Residue swaps in a nanobody against a bacterial GIY-YIG domain-containing protein

The most distinctive feature of this site is a tyrosine on a strand of the target, a bacterial GIY-YIG domain-containing protein. The GIY-YIG fold is best known from DNA-cutting enzymes.

Target sequence: MYFTYILYSLINNQYYIGCTNNLNDRIKRHNSGKVRSTKSYKPWKLVYKEAYNTLSEARKRESQIKSWHKRATIEKLINGLIV

Starting nanobody sequence: DVQLVESGGGLVQAGGSLRLSCAASGFTFSKSLMYWGRQAPGKGREWVSGIAHFLGITAYASSVKGRFTISRDNAKNTLYLQMNNLKPEDTALYYCVKNEASEDDDYSKPNNKDYWGQGTQVTVSS

That tyrosine is Tyr15. Around it lie Ile17, Ile74 and the basic residues Lys66, His69 and Arg71; a second, greasier patch is formed by Tyr8, Leu10, Ile11 and Pro43. In the starting design, CDR3 covers the first region, while CDR1, CDR2 and the framework residue Trp47 cover the second. Nanobody residues are numbered sequentially along the chain. Structures and binding effects alike are computed by a structure prediction model, not measured. Each mutant is compared with the incumbent, the best design so far.

1. Per the model, L33N + S108D, in CDR1 and CDR3, probably impairs recognition of the target, and the starting design remains the incumbent. Leu33 rests against the target's Leu10, Ile11 and Asn13; Asn33 instead hydrogen-bonds to Tyr8 and Asn13. Residue 108 keeps its backbone hydrogen bond to Gln14. The polar amide probably suits the greasy patch less well than leucine, though S108D may contribute.

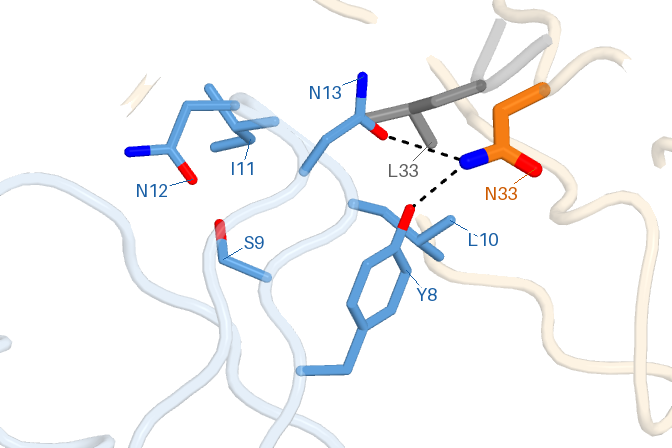
L33N beside target residues Tyr8, Leu10, Ile11 and Asn13, with the old side chain gray, the new one orange and the target blue. Here and below, any dashes link polar atoms that lie close in one sampled model; only those that persist from model to model count as bonds in the text.

2. From what the model says, L55P + S108A, in CDR2 and CDR3, likely enhances binding, and this mutant becomes the incumbent. Leu55 only grazes the target's Ile78, and Pro55 has no steady contact. Ala108 retains the backbone hydrogen bond to Gln14, which needs no serine hydroxyl. Elsewhere, the binder's Asp106 gains a hydrogen bond to His69. The contacts do not show which swap helps.

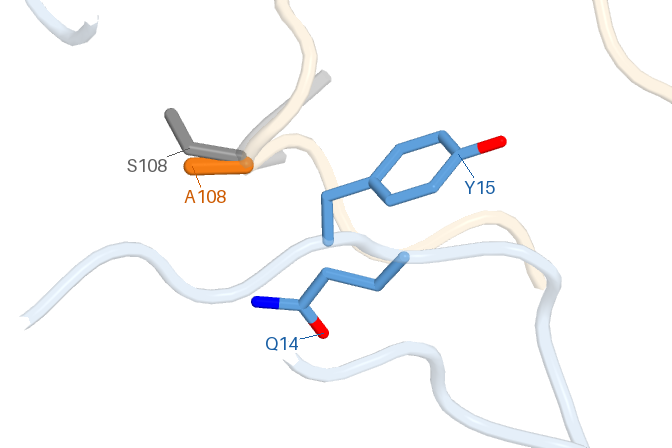
S108A beside target residues Gln14 and Tyr15.

3. If Y35S + S102N + Y107I is applied to the binder, binding is predicted to go down sharply; the incumbent stays. Tyr107, in CDR3, pairs backbone to backbone with the target's Tyr15 and His69, and its side chain lies against Tyr15, Ile17, Lys66, His69 and Ile74. Ile107 keeps Ile74 and meets Arg71, but the pairing is gone. Ser35 loses slight CDR1 contacts with Leu10 and Ile11, while residue 102 stays marginal. Isoleucine probably cannot replace the broad aromatic ring.

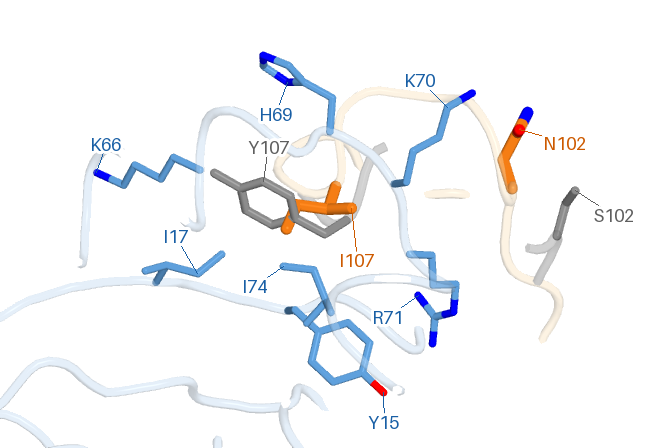
Y107I and S102N beside target residues Tyr15, Lys66, His69 and Arg71.

4. Per the model, N99D + A101N, both in CDR3, probably impairs recognition of the target badly, and the incumbent stays. Asn99 hydrogen-bonds to the target's Asn13 and touches Asn12; Ala101 sits against Asn13 and Arg71. The mutant's predicted placement is too uncertain to read new contacts from, so neither swap can be singled out and the cause stays open.

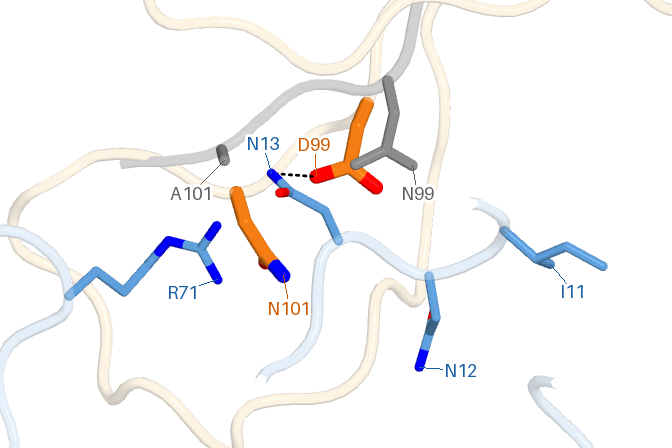
N99D and A101N beside target residues Asn12, Asn13 and Arg71.

5. From what the model says, A52L + Y107L, in CDR2 and CDR3, likely diminishes binding by a wide margin; the incumbent stays. Ala52 touches the target's Tyr8, and Tyr107 holds the surface around Tyr15. The mutant's pose is not reliable. Leucine at 107 is greasy but lacks both ring and hydroxyl, a plausible reason for the drop, although the bulkier Leu52 may share in it.

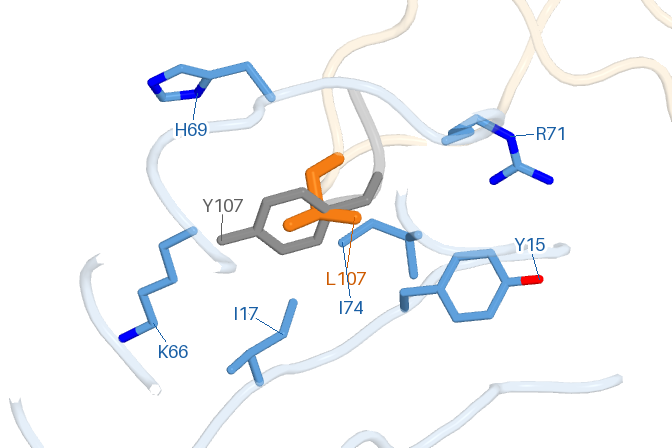
Y107L beside target residues Tyr15, Ile17, Lys66 and His69.

6. If A59W + D105W + K109S is applied to the binder, binding is predicted to go down steeply, and the incumbent stays. Ala59, in CDR2, touches the target's Leu10 and Pro43. Asp105, in CDR3, pairs by backbone with Arg71 and lies against it, while Lys109 is only marginally in contact with Gln14. No trustworthy pose emerges for the mutant. Trp105 removes a negative charge beside Arg71, which may be part of the cost.

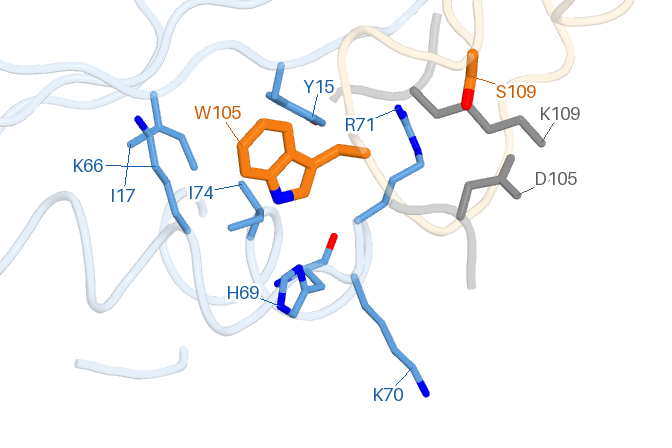
D105W and K109S, laid onto the earlier design's pose, beside target residues Tyr15, His69 and Arg71.

7. Per the model, Y107V + P110F, both in CDR3, probably impairs recognition of the target, and the incumbent stays. Val107 reaches the target's Arg71 and Ile74 but loses the backbone pairing with Tyr15 and His69. Phe110 keeps Pro110's contact with Tyr41 and adds Asn12. Valine is probably too small to cover what tyrosine covers, and the extra contact at 110 does not make up the difference.

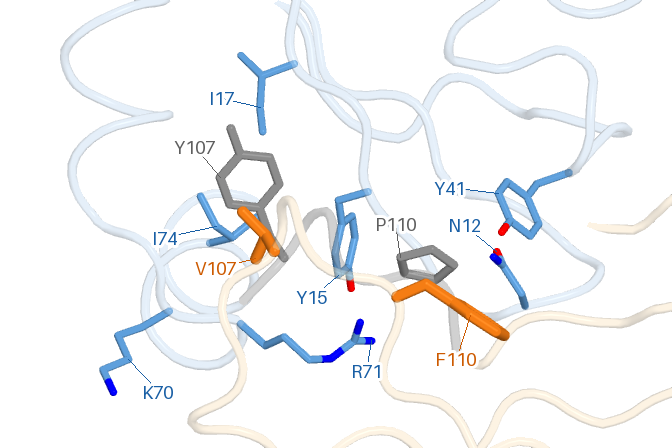
Y107V and P110F beside target residues Asn12, Tyr15, Tyr41 and Arg71.

8. From what the model says, D106Y + P110F, again in CDR3, likely diminishes binding severely; the incumbent stays. Asp106 hydrogen-bonds to the target's His69. Tyr106 instead pairs by backbone with Tyr15, touches Ile17 and His69, and hydrogen-bonds through its side chain to the backbone of Lys66. Phe110 still meets Tyr41. The binder's Glu103 and Asp105, however, lose their backbone pairing with Ala72 and Arg71, which perhaps outweighs the gains.

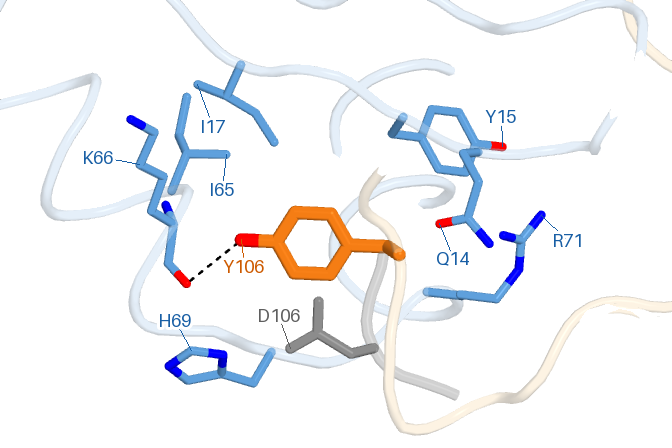
D106Y beside target residues Tyr15, Ile17, Lys66 and His69.

9. If N99D + D114K is applied to the binder, binding is predicted to go up, and this mutant becomes the incumbent. Asp99 keeps the hydrogen bond to the target's Asn13 and now rests on that residue rather than Asn12. Asp114, near the end of CDR3, has no steady contact, whereas the side chain of Lys114 hydrogen-bonds to the backbone of Ile11. Lysine's longer reach may explain some of the gain, even though Trp47 loses its contacts with Leu10.

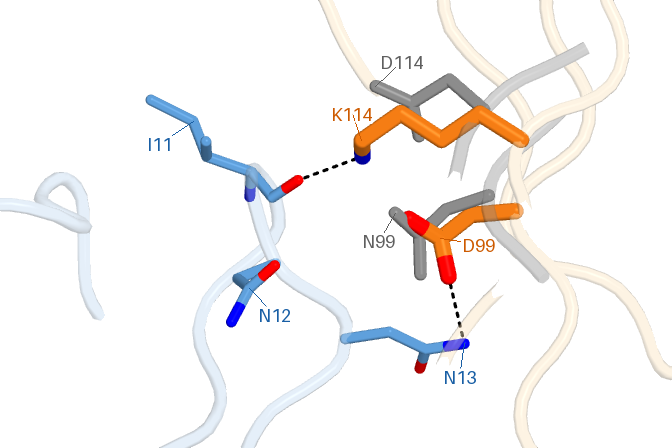
N99D and D114K beside target residues Ile11, Asn12 and Asn13.

10. Per the model, Y107H + K114Y, both in CDR3, probably impairs recognition of the target heavily, and the incumbent stays. The swaps replace the tyrosine at the Tyr15 region and the lysine bonded to the backbone of Ile11. The mutant's placement is too doubtful to supply new contacts. Histidine keeps a ring, but a smaller and more polar one, which may fill the site poorly; K114Y could also be to blame.

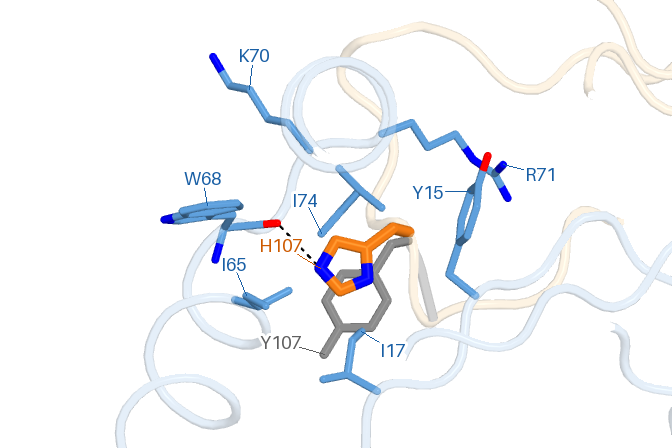
Y107H beside target residues Tyr15, Ile17, Arg71 and Ile74.

11. From what the model says, I57W + Y107N, in CDR2 and CDR3, likely diminishes binding greatly; the incumbent stays. Ile57 lies against the target's Leu10 and Lys45, and Tyr107 against Tyr15 and its neighbors. The new pose cannot be trusted. Asn107 is small, polar and without a ring, so it probably leaves much of that surface uncovered, but the large Trp57 is not cleared.

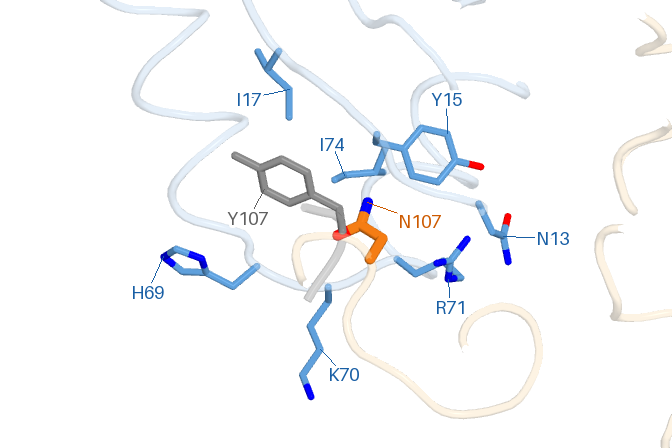
Y107N beside target residues Tyr15, Ile17, His69 and Arg71.

12. If A52G + S102I is applied to the binder, binding is predicted to go down, and the incumbent stays. Ala52, in CDR2, touches the target's Tyr8; Gly52 leaves only a faint contact with Tyr8 and Leu10. Residue 102, in CDR3, remains at the edge of Arg71 either way. Losing alanine's methyl group may matter here, although Trp47 regains its contacts with Leu10.

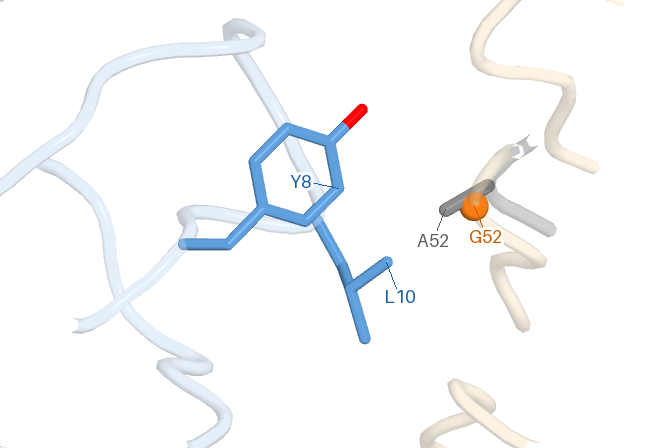
A52G beside target residues Tyr8 and Leu10.

13. Per the model, G50L + E103K + Y107R, one swap in CDR2 and two in CDR3, probably impairs recognition of the target drastically, and the incumbent stays. Gly50 lightly meets the target's Leu10, Glu103 pairs by backbone with Ala72, and Tyr107 covers the Tyr15 region. The mutant has no dependable pose. Lys103 and Arg107 bring positive charge towards a surface that already holds Lys66 and Arg71, so repulsion is a likely factor.

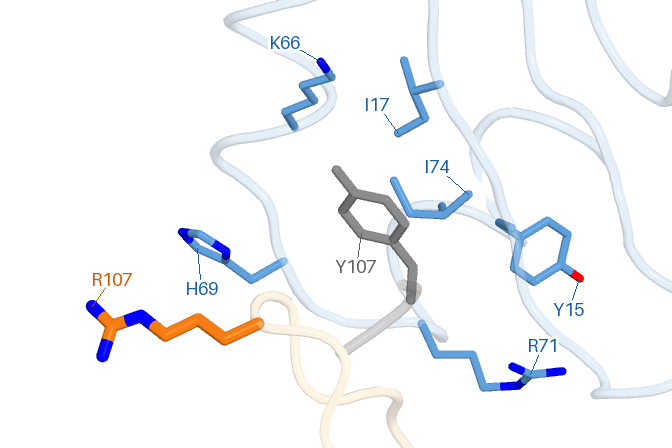
Y107R, laid onto the earlier design's pose, beside target residues Tyr15, Lys66, His69 and Arg71.

14. From what the model says, I57V + A101V, in CDR2 and CDR3, likely enhances binding, and this mutant becomes the incumbent. Val57 keeps the contacts of Ile57 with the target's Leu10 and Lys45. Val101 still touches Arg71 and adds Asn13. The slightly larger side chain at 101 may account for the gain, though the two swaps are not separated.

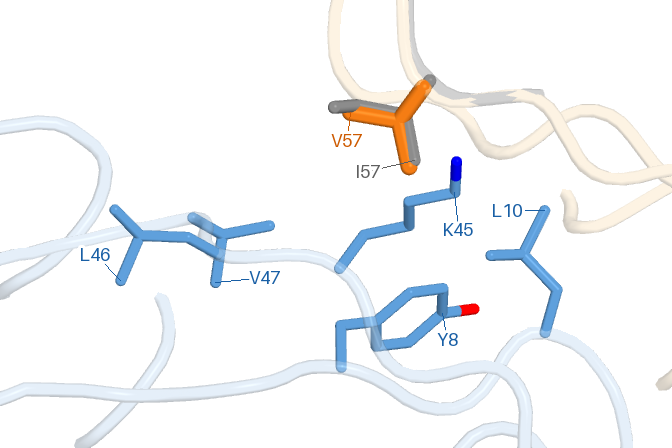
I57V beside target residues Leu10, Lys45 and Val47.

15. If H53D + V101G + P110K is applied to the binder, binding is predicted to go down by a large amount; the incumbent stays. His53, in CDR2, is at the fringe of the target's Tyr15 and Glu75. In CDR3, Val101 covers Asn13 and Arg71, and Pro110 touches Gln14. The mutant's pose is unreliable. Glycine has no side chain with which to cover Asn13 and Arg71, one probable reason among three swaps.

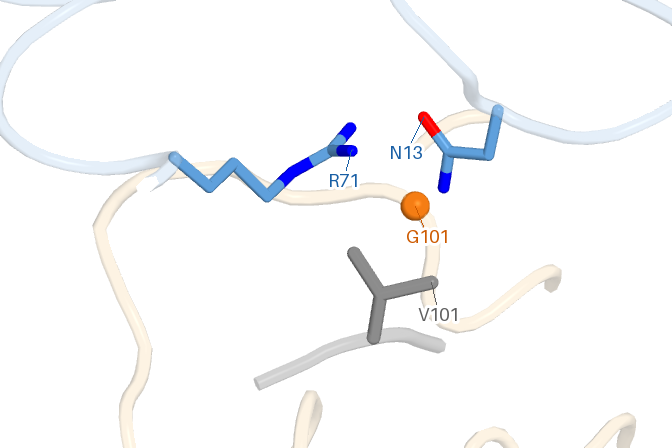
V101G, laid onto the earlier design's pose, beside target residues Asn13 and Arg71.

16. Per the model, A108H + N112H, both in CDR3, probably impairs recognition of the target strongly, and the incumbent stays. His108 keeps the backbone hydrogen bond to the target's Gln14. Asn112 bonds through its side chain to the backbone of Asn12; His112 still bonds to Asn12 and also lies against it. The binder's Asp99 loses its hydrogen bond to Asn13, but these changes hardly explain so large a fall.

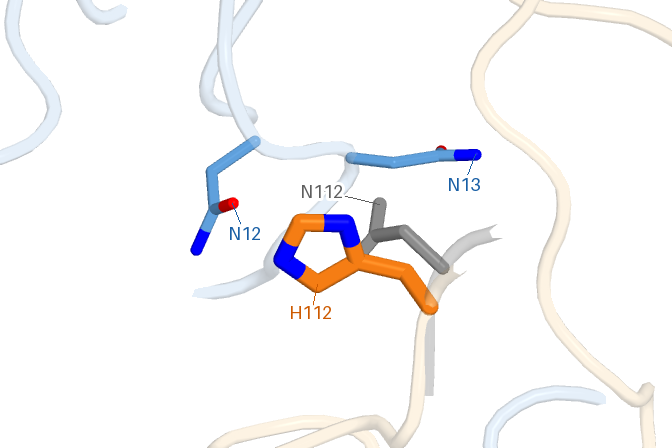
N112H beside target residues Asn12 and Asn13.

17. From what the model says, F29S + M34W + S102Q, two swaps in CDR1 and one in CDR3, likely enhances binding, and this mutant becomes the incumbent. Residues 29 and 34 have no steady target contact before or after, and residue 102 stays marginal to the target's Arg71. Nearby, the binder's Leu33 and Tyr35 now rest on Ile11, and Trp47 regains its hydrogen bond to the backbone of Leu10. Any benefit is therefore probably indirect, and the contacts do not say which swap brings it.

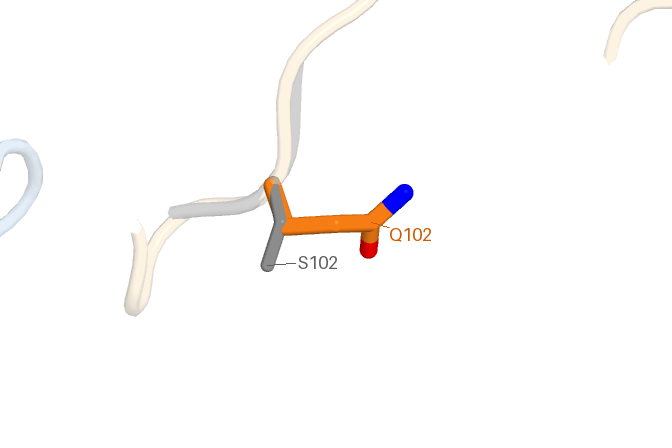
S102Q, with no target residue close enough to be drawn.

This last mutant is the overall best, and it is predicted to be far better than the starting design.

Final nanobody sequence: DVQLVESGGGLVQAGGSLRLSCAASGFTSSKSLWYWGRQAPGKGREWVSGIAHFPGVTAYASSVKGRFTISRDNAKNTLYLQMNNLKPEDTALYYCVKDEVQEDDDYAKPNNKKYWGQGTQVTVSS

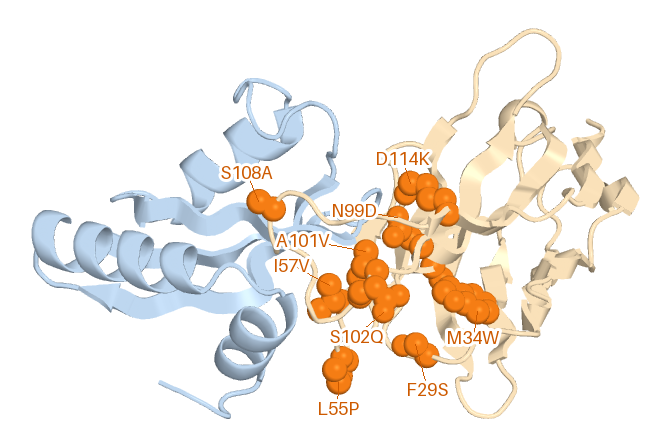
The whole final complex, with the target pale blue, the binder pale orange and the side chains that differ from the start as orange spheres.

What this target wants from a binder, as far as the predictions go, is first a tyrosine at 107 against Tyr15, Ile17, Lys66, His69 and Ile74. Isoleucine, leucine, valine, histidine, asparagine and arginine all fare worse there, though always alongside other swaps. Around it, the predictions favor keeping Glu103 and Asp105, whose backbones pair with Ala72 and Arg71, and avoiding added positive charge near Lys66 and Arg71.

Against the greasy patch, they favor leucine at 33, small alanine at 52 and a modest aliphatic residue at 57. Along the Ile11 to Gln14 stretch, they favor valine at 101 over asparagine or glycine, lysine at 114 over tyrosine, and asparagine at 112 over histidine. Aspartate at 99 appears in one better and one far worse mutant, so its value depends on its company or remains unsettled. At 108 the backbone makes the contact whatever the side chain, yet alanine is the only replacement seen in a better mutant. Proline at 110 is best left alone, since phenylalanine and lysine appear only in losing combinations. Most of these swaps were made together, so each preference is a lead to test singly, not a rule.